# Nanobody substitutions at a helical face of a Vibrio YfiR family protein

The nanobody covered a largely helical surface of its target, a YfiR family protein from an unclassified Vibrio, where aromatic and aliphatic side chains lay among polar and basic ones beside a short stretch of strand. Every structure and binding effect described here was predicted by computation, not measured.

Target sequence (possibly one domain of the protein): MSPGLSYANEREFAVKAGFIFNFARYSEGSWFNPNRSDRYTICSFNPQFVLTASKTLKNQKVKNRPVEVHLVSVKGIPNEICNSFYLTSINDSLIGKVVDNPKLSNTMLIGENKKFIQSGGHINLFITGGKVRFEVDANALASSGIKMSSKVLRLGRVVEGAVNNEKVNPSI

Starting nanobody: QVQLVESGGGLVQAGGSLRLSCAASGFNIYLYSMAWYRQAPGKEREWVAAIEFIYDETKYADSVKGRFTISRDNAKNTVYLQMNSLKPEDTAVYYCYVDTFDKYWGQGTQVTVSA

This is the structural model for those sequences.
Amino acid sequence: MSPGLSYANEREFAVKAGFIFNFARYSEGSWFNPNRSDRYTICSFNPQFVLTASKTLKNQKVKNRPVEVHLVSVKGIPNEICNSFYLTSINDSLIGKVVDNPKLSNTMLIGENKKFIQSGGHINLFITGGKVRFEVDANALASSGIKMSSKVLRLGRVVEGAVNNEKVNPSI
Amino acid sequence: QVQLVESGGGLVQAGGSLRLSCAASGFNIYLYSMAWYRQAPGKEREWVAAIEFIYDETKYADSVKGRFTISRDNAKNTVYLQMNSLKPEDTAVYYCYVDTFDKYWGQGTQVTVSA
Repeated sequence: MSPGLSYANEREFAVKAGFIFNFARYSEGSWFNPNRSDRYTICSFNPQFVLTASKTLKNQKVKNRPVEVHLVSVKGIPNEICNSFYLTSINDSLIGKVVDNPKLSNTMLIGENKKFIQSGGHINLFITGGKVRFEVDANALASSGIKMSSKVLRLGRVVEGAVNNEKVNPSI
Repeated sequence: QVQLVESGGGLVQAGGSLRLSCAASGFNIYLYSMAWYRQAPGKEREWVAAIEFIYDETKYADSVKGRFTISRDNAKNTVYLQMNSLKPEDTAVYYCYVDTFDKYWGQGTQVTVSA
């Protein structure tokens, strides 16, 4: 029996890795300073994603720095520098630990849950009609020092993130 | 170093076919949108076809739609333009293009369609 990824799962992660890579390539800002970093690091909790994305993005660069994909644990995040973080759908219970983590305040946050943007995430991947699509909160990205190019924004749905119920109805 | 090398151009009679190739090096074509442009003598360079990094979605200029097909082979790191039902107005130098934040062009391949 093969212990590896199925062909369909591997192809889907390769496509998502390409999106995640291009989100970084088409962004500018303080979240990543190539003069002070030797690599662009994409972090994830999902080992199958890390394996596939490492193969897909081999020898690729962001701002002339090599891309690396790192497997991290929840307890490992405080010590790991992540330029992008991808929370796959199998880790949905960990949304709060990613979006509320001060160590990730200058990290591009990508998820796969309809609540991800409202919870404070930047980019949400989803599948419609067999194609990977995305929503993006450009204001949330800007708050993390990330200005995404209109070339990529026009390919996704630009949305507003968290609706603060205290702002709308603080009356108690 | 990003490099694009076109091949497959030539002289063909109207109604004929040609297949252009663009061999890429220095980057993985799967990760980028790529395009073909053409430039006839004395004309501005015009867009012909594109293949997007999203699902290999293809787009075509109206003048070539239904006659030309863009495709790619990731294993060969090569983009193709299949040109069918060629017309004299398709005569041009054809260029492969990629925008990796720097814009790269191939040197071009001549296509000449005789009446």

Numbering is sequential along each chain and follows no antibody scheme. All substitutions were in the nanobody, and each design was built from, and compared with, the best design so far.

## 1. Y30N+L31E

In CDR1, Y30 rested on target V15, while L31 lay against target L57 and Q60 and made a backbone hydrogen bond to target N22. Replacing both was predicted to impair binding. No reliable pose emerged, perhaps because polar side chains suited this partly hydrophobic patch poorly.

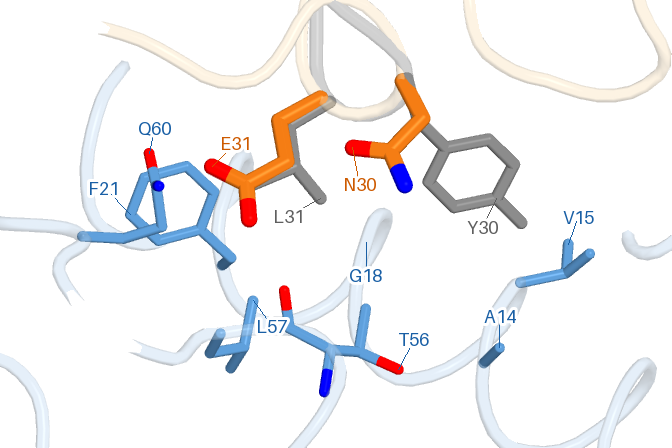
Y30N+L31E near target V15, L57 and Q60, with old side chains gray, new ones orange and target residues blue. In every panel, a dashed line is a polar contact in that particular model; the discussion ignores those that don't recur across predictions.

## 2. Y32E+T100W

Y32 in CDR1 contacted target F21 and R25, and T100 in CDR3 grazed that arginine. This design was expected to be a weaker binder and could not be placed with confidence. Glutamate might have complemented R25, but it could not supply an aromatic face; the bulk of tryptophan was another possible cause.

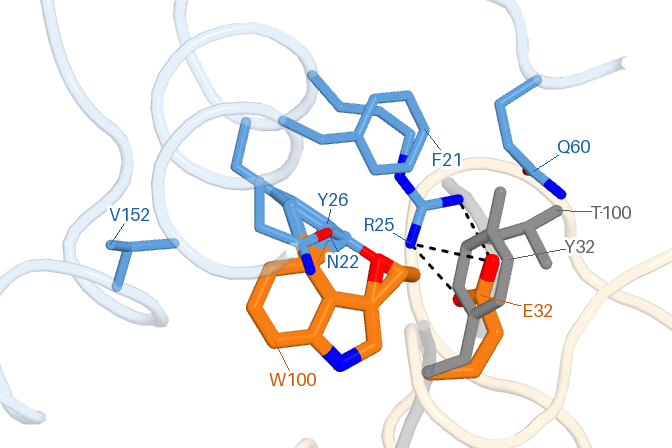
Y32E+T100W with target F21, R25 and Y26.

## 3. Y30P+Y55M

Y30 touched target V15, and Y55 in CDR2 leaned on target V132 and hydrogen-bonded to the backbone of V132 and R133. The pair was predicted to impair binding, leaving the pose uncertain. Proline may have distorted CDR1, and methionine lacked tyrosine's hydroxyl.

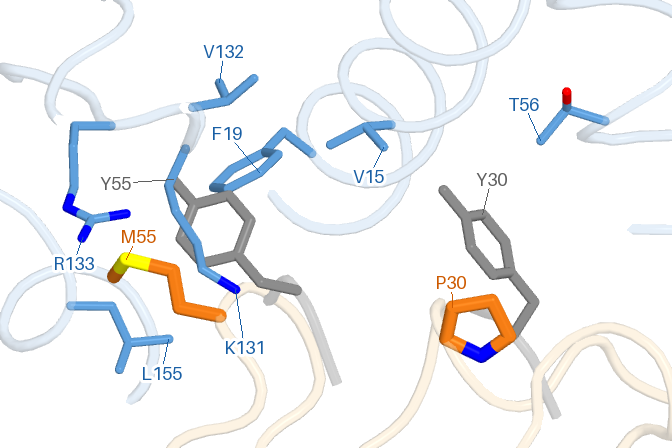
Y30P+Y55M with target V15, V132 and R133.

## 4. Y30F+L31E

These substitutions removed the hydroxyl from the ring beside target V15 and put a charge in place of the leucine against target L57 and Q60. A weaker binder was expected, again without a dependable pose. Suspicion fell on glutamate, shared with design 1, since phenylalanine was a conservative change.

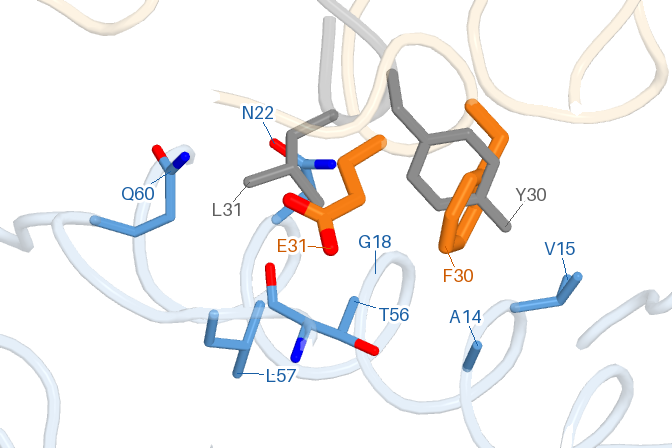
Y30F+L31E with target V15, N22, L57 and Q60.

## 5. Y30F+Y55A

The same change beside target V15 was combined with truncation of the tyrosine bonded to the backbone of target V132 and R133. Together they were predicted to improve binding, making this the best design so far. F30 settled on target A14 and T56, and A55 touched target K131. A better-seated ring may have outweighed the lost hydrogen bonds, although neither substitution was tested alone.

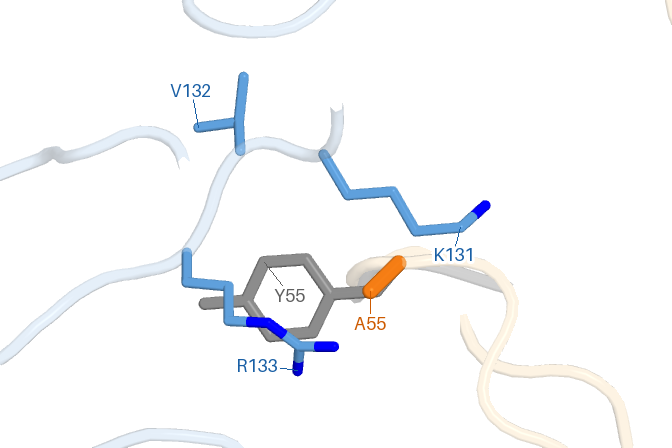
Y55A with target K131, V132 and R133.

## 6. L31H+E52W+F53Q

L31 contacted target N22 and Q60. In CDR2, E52 lay on target L155, and F53 on target F19, N22 and Y26. The triple substitution was expected to give a much weaker binder. No convincing pose was found; lost hydrophobic contact and crowding by tryptophan were both plausible causes.

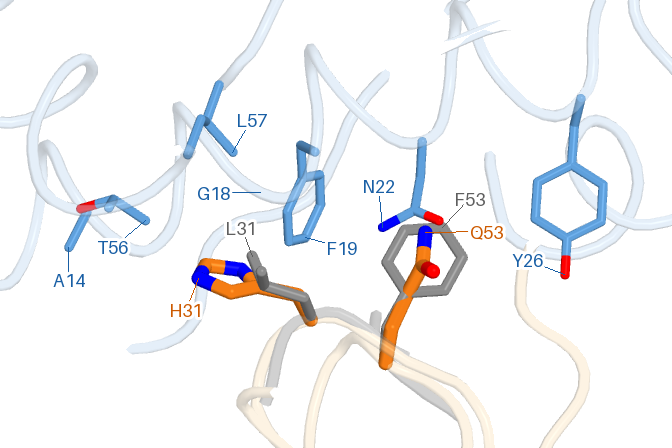
L31H+F53Q with target F19, N22, Y26 and L57.

## 7. L31Q+E52S

Glutamine replaced the leucine beside target N22 and Q60, and serine the glutamate on target L155. This was predicted to impair binding severely, and the pose was unresolved. Glutamine carried no charge, so if position 31 was responsible, charge was not its only sensitivity.

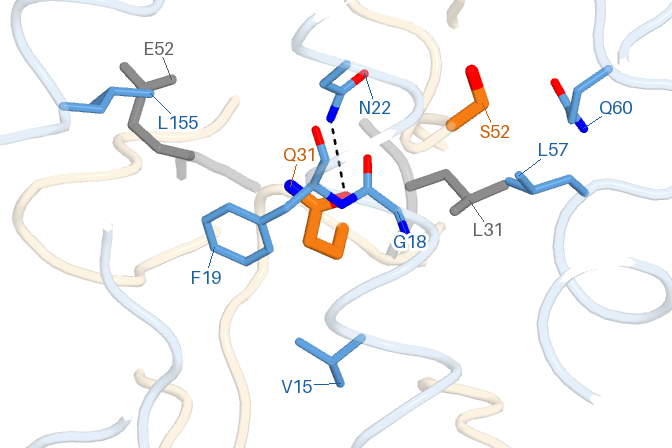
L31Q+E52S with target N22, Q60 and L155.

## 8. L31W+I54V

L31, next to target N22 and Q60, was enlarged, while I54, which contacted target F19, F134 and L155, was shortened. The result was expected to be a far weaker binder and had no trustworthy placement. Tryptophan may have been too large, or valine too small for its hydrophobic site.

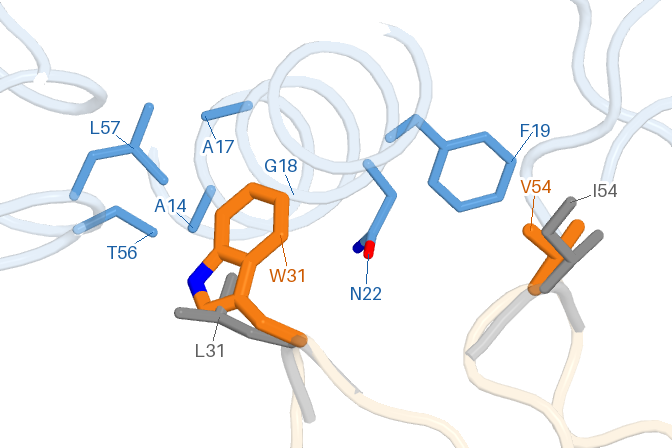
L31W+I54V with target G18, F19, N22 and L57.

## 9. N28S+I54R

N28 in CDR1 only brushed target T56, whereas I54 sat among target F19, F134 and L155. Changing both was predicted to impair binding greatly. With no credible pose to inspect, the likelier explanation was arginine's charge among nonpolar side chains.

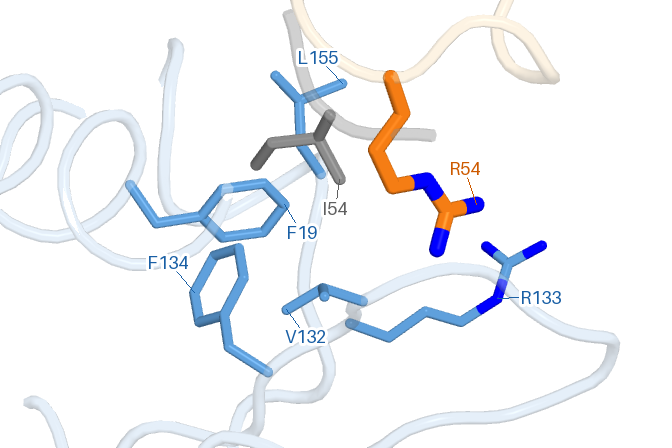
I54R with target F19, F134 and L155.

## 10. F101D

F101 in CDR3 made only glancing contact with target R25. With aspartate there, the nanobody was expected to be a much stronger binder and became the best design so far. D101 formed a salt bridge with R25. The gain belonged to this substitution alone, probably because an underused ring gave way to a complementary charge.

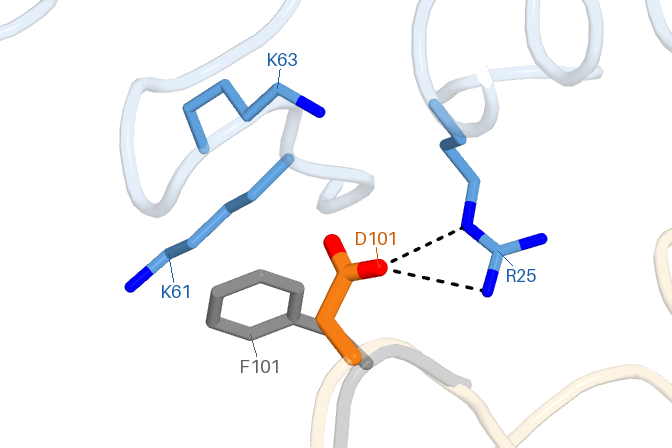
F101D with target R25, K61 and K63.

## 11. N28Y+S33D+A55Y

N28 and S33 in CDR1 had no consistent target partner, and A55 touched target K131. The combination was predicted to improve binding and was carried forward.

Y28 reached target T56, D33 formed a salt bridge with target K151, and the restored Y55 met target F19 and hydrogen-bonded to the backbone of target V132. The pose shifted, separating E52 from target L155, F53 from target V152 and I54 from target F134. The new contacts apparently outweighed these losses, but their individual contributions were unknown.

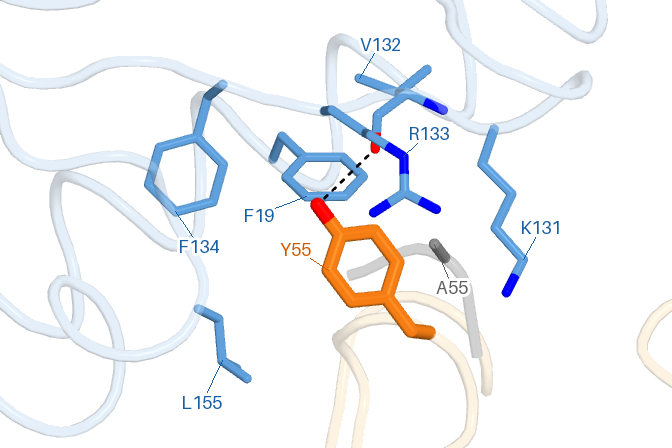
A55Y with target F19, K131 and V132.

## 12. L31F+Y55F

L31 now lay against target F21, L57 and Q60, and Y55 contacted target F19 and the V132 backbone. Phenylalanine at both positions was expected to yield a much weaker binder.

F31 kept the backbone bond to target N22 but moved onto target G18 and T56, while F30 left target A14 and T56 for V15. F55 touched target F19, R133 and L155 without a hydrogen bond. F53 gained contact with target L155 as I54 lost it. Either the rearranged CDR1 or the missing hydroxyl could have been responsible.

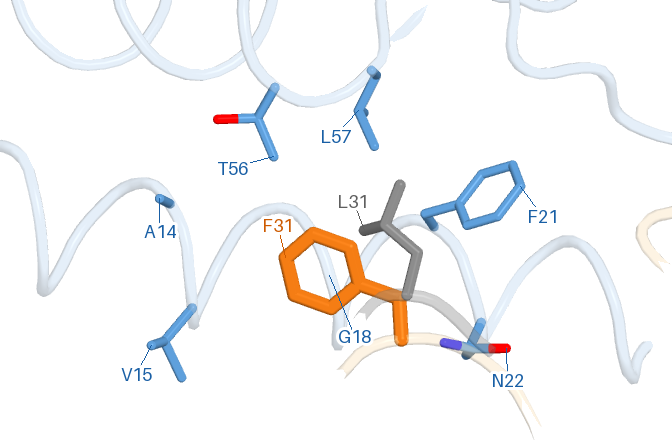
L31F with target G18, F21, T56 and L57.

## 13. L31G+F53L

Glycine removed the side chain lying on target F21, L57 and Q60, and leucine replaced the ring on target N22. The changes were predicted to impair binding sharply, and no reliable pose remained. Glycine probably left a gap and loosened CDR1.

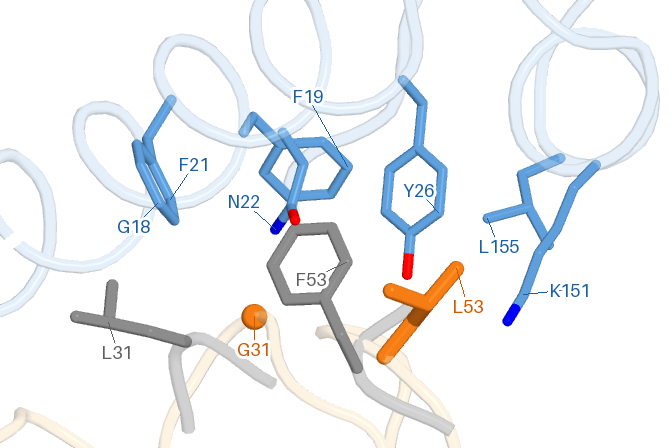
L31G+F53L with target F21, N22 and Y26.

## 14. F53L+I54F

F53 touched target N22, and I54 contacted target F19 and L155. This design was expected to be a stronger binder and became the best design so far. L53 lay on target N22 and Y26, while F54 kept isoleucine's partners and added target N22, F23 and V152. The larger ring seemed to fill the hydrophobic site more fully, perhaps helped by its smaller neighbor. Leucine's acceptance here also pointed to L31G as the problem in design 13.

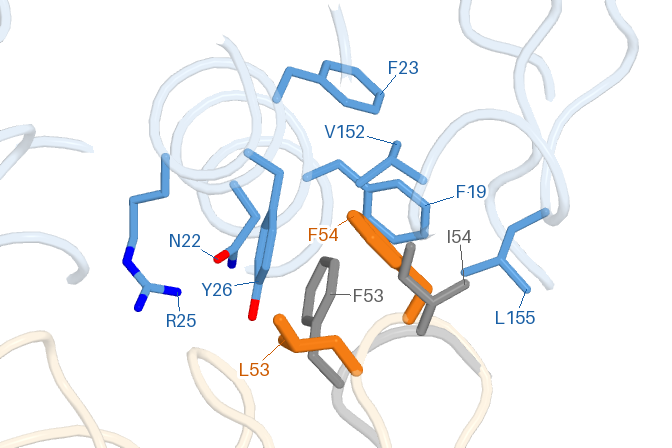
F53L+I54F with target F19, F23, Y26, V152 and L155.

## 15. D99W

D99 in CDR3 was only marginally in contact with target R25. Tryptophan was predicted to leave binding essentially unchanged and was not retained. W99 stayed just as peripheral, and a new contact between D101 and target K61 brought no evident benefit.

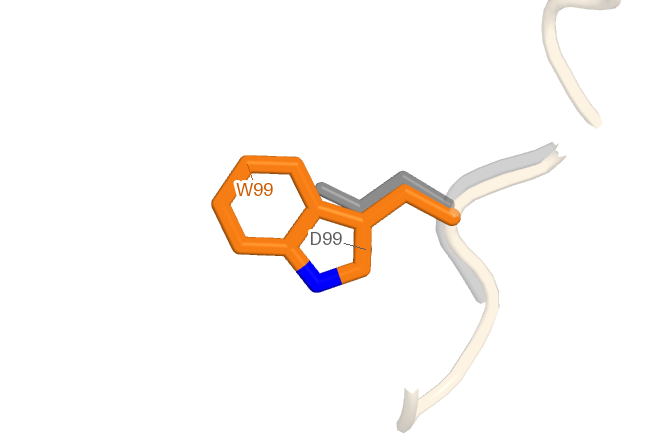
D99W, with no target residue close enough to be drawn.

## 16. Y55I+E57W

Y55 contacted target F19, L155 and the V132 backbone, and E57 in CDR2 formed a salt bridge with target R154. Their replacement was predicted to impair binding substantially. Both new side chains touched only target L155, which presumably could not compensate for the lost aromatic and polar interactions.

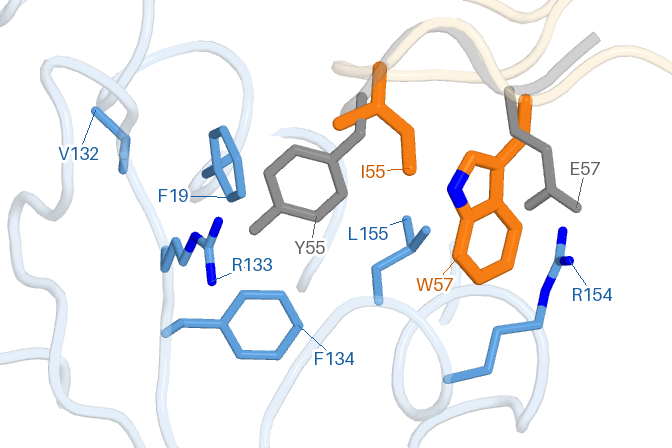
Y55I+E57W with target F19, V132, R154 and L155.

## 17. D33H+Y55F

D33 paired with target K151, and Y55 hydrogen-bonded to the target V132 backbone. A far weaker binder was expected from this pair. H33 found no stable partner, F55 contacted target F19, R133 and L155 without the hydrogen bond, and F54 lost target F23. The parallel with design 12 suggested that the hydroxyl mattered in this pose, although alanine had been tolerated before the shift.

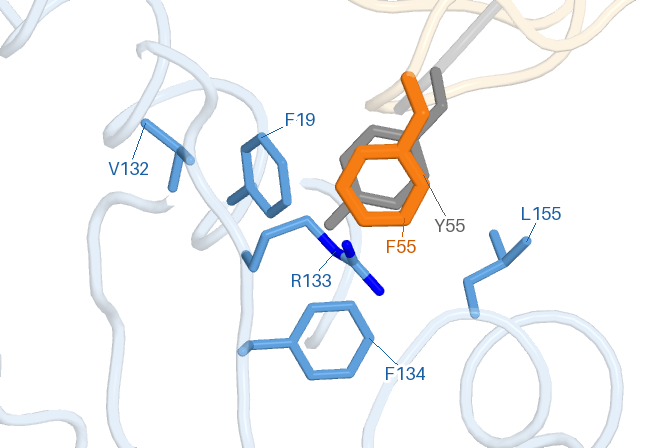
Y55F with target F19, V132, R133 and L155.

## 18. D33N+E57D

D33 and E57 formed salt bridges with target K151 and R154, respectively. The substitutions were predicted to have little effect on binding and were not kept. The bridges disappeared, with N33 just reaching target Y26 and D57 skimming target L155. These charge pairs therefore seemed dispensable, which further implicated the loss of Y55 in designs 16 and 17.

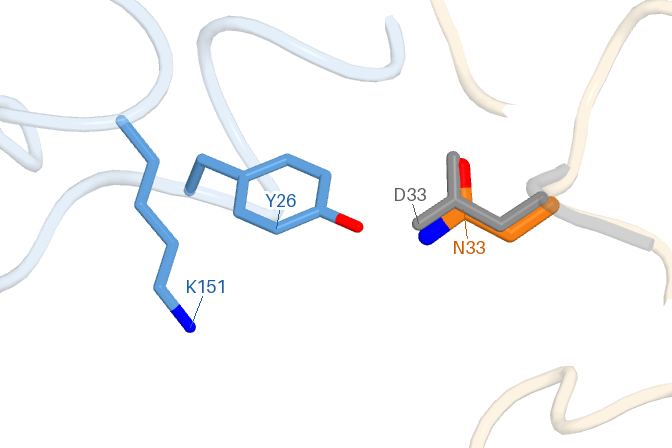
D33N with target Y26 and K151.

## Final design and the target's preferences

Design 14 was the best overall, carrying N28Y+Y30F+S33D+F53L+I54F+F101D. It had a confidently modelled interface and was expected to be a much stronger binder than the starting nanobody.

Final nanobody: QVQLVESGGGLVQAGGSLRLSCAASGFYIFLYDMAWYRQAPGKEREWVAAIELFYDETKYADSVKGRFTISRDNAKNTVYLQMNSLKPEDTAVYYCYVDTDDKYWGQGTQVTVSA

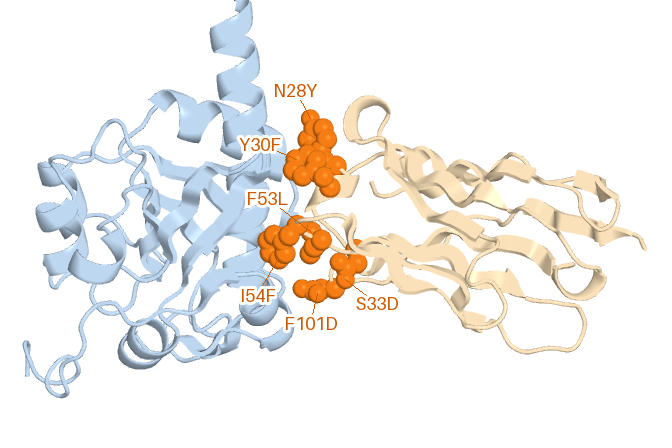
The final complex, with the target pale blue, the nanobody pale orange and side chains that differ from the start as orange spheres.

In CDR1, the predictions favored aromatic residues at 28 and 30 over target T56 and A14, leucine at 31 against target F21, L57 and Q60, and tyrosine at 32 beside target F21, R25 and Q60. In CDR2, they favored leucine at 53 with phenylalanine at 54, the latter among target F19, F23, V152 and L155, and, in the final pose, tyrosine at 55 to reach the target V132 backbone. The clearest single gain came from aspartate at 101 in CDR3, opposite target R25. The acids at 33 and 57 appeared less important, and bulk at 99 added nothing.

The predictions argued against replacing L31 with polar, aromatic or glycine residues, shrinking or charging position 54, and removing the Y55 hydroxyl from the final arrangement, although each of these changes was tested only alongside others.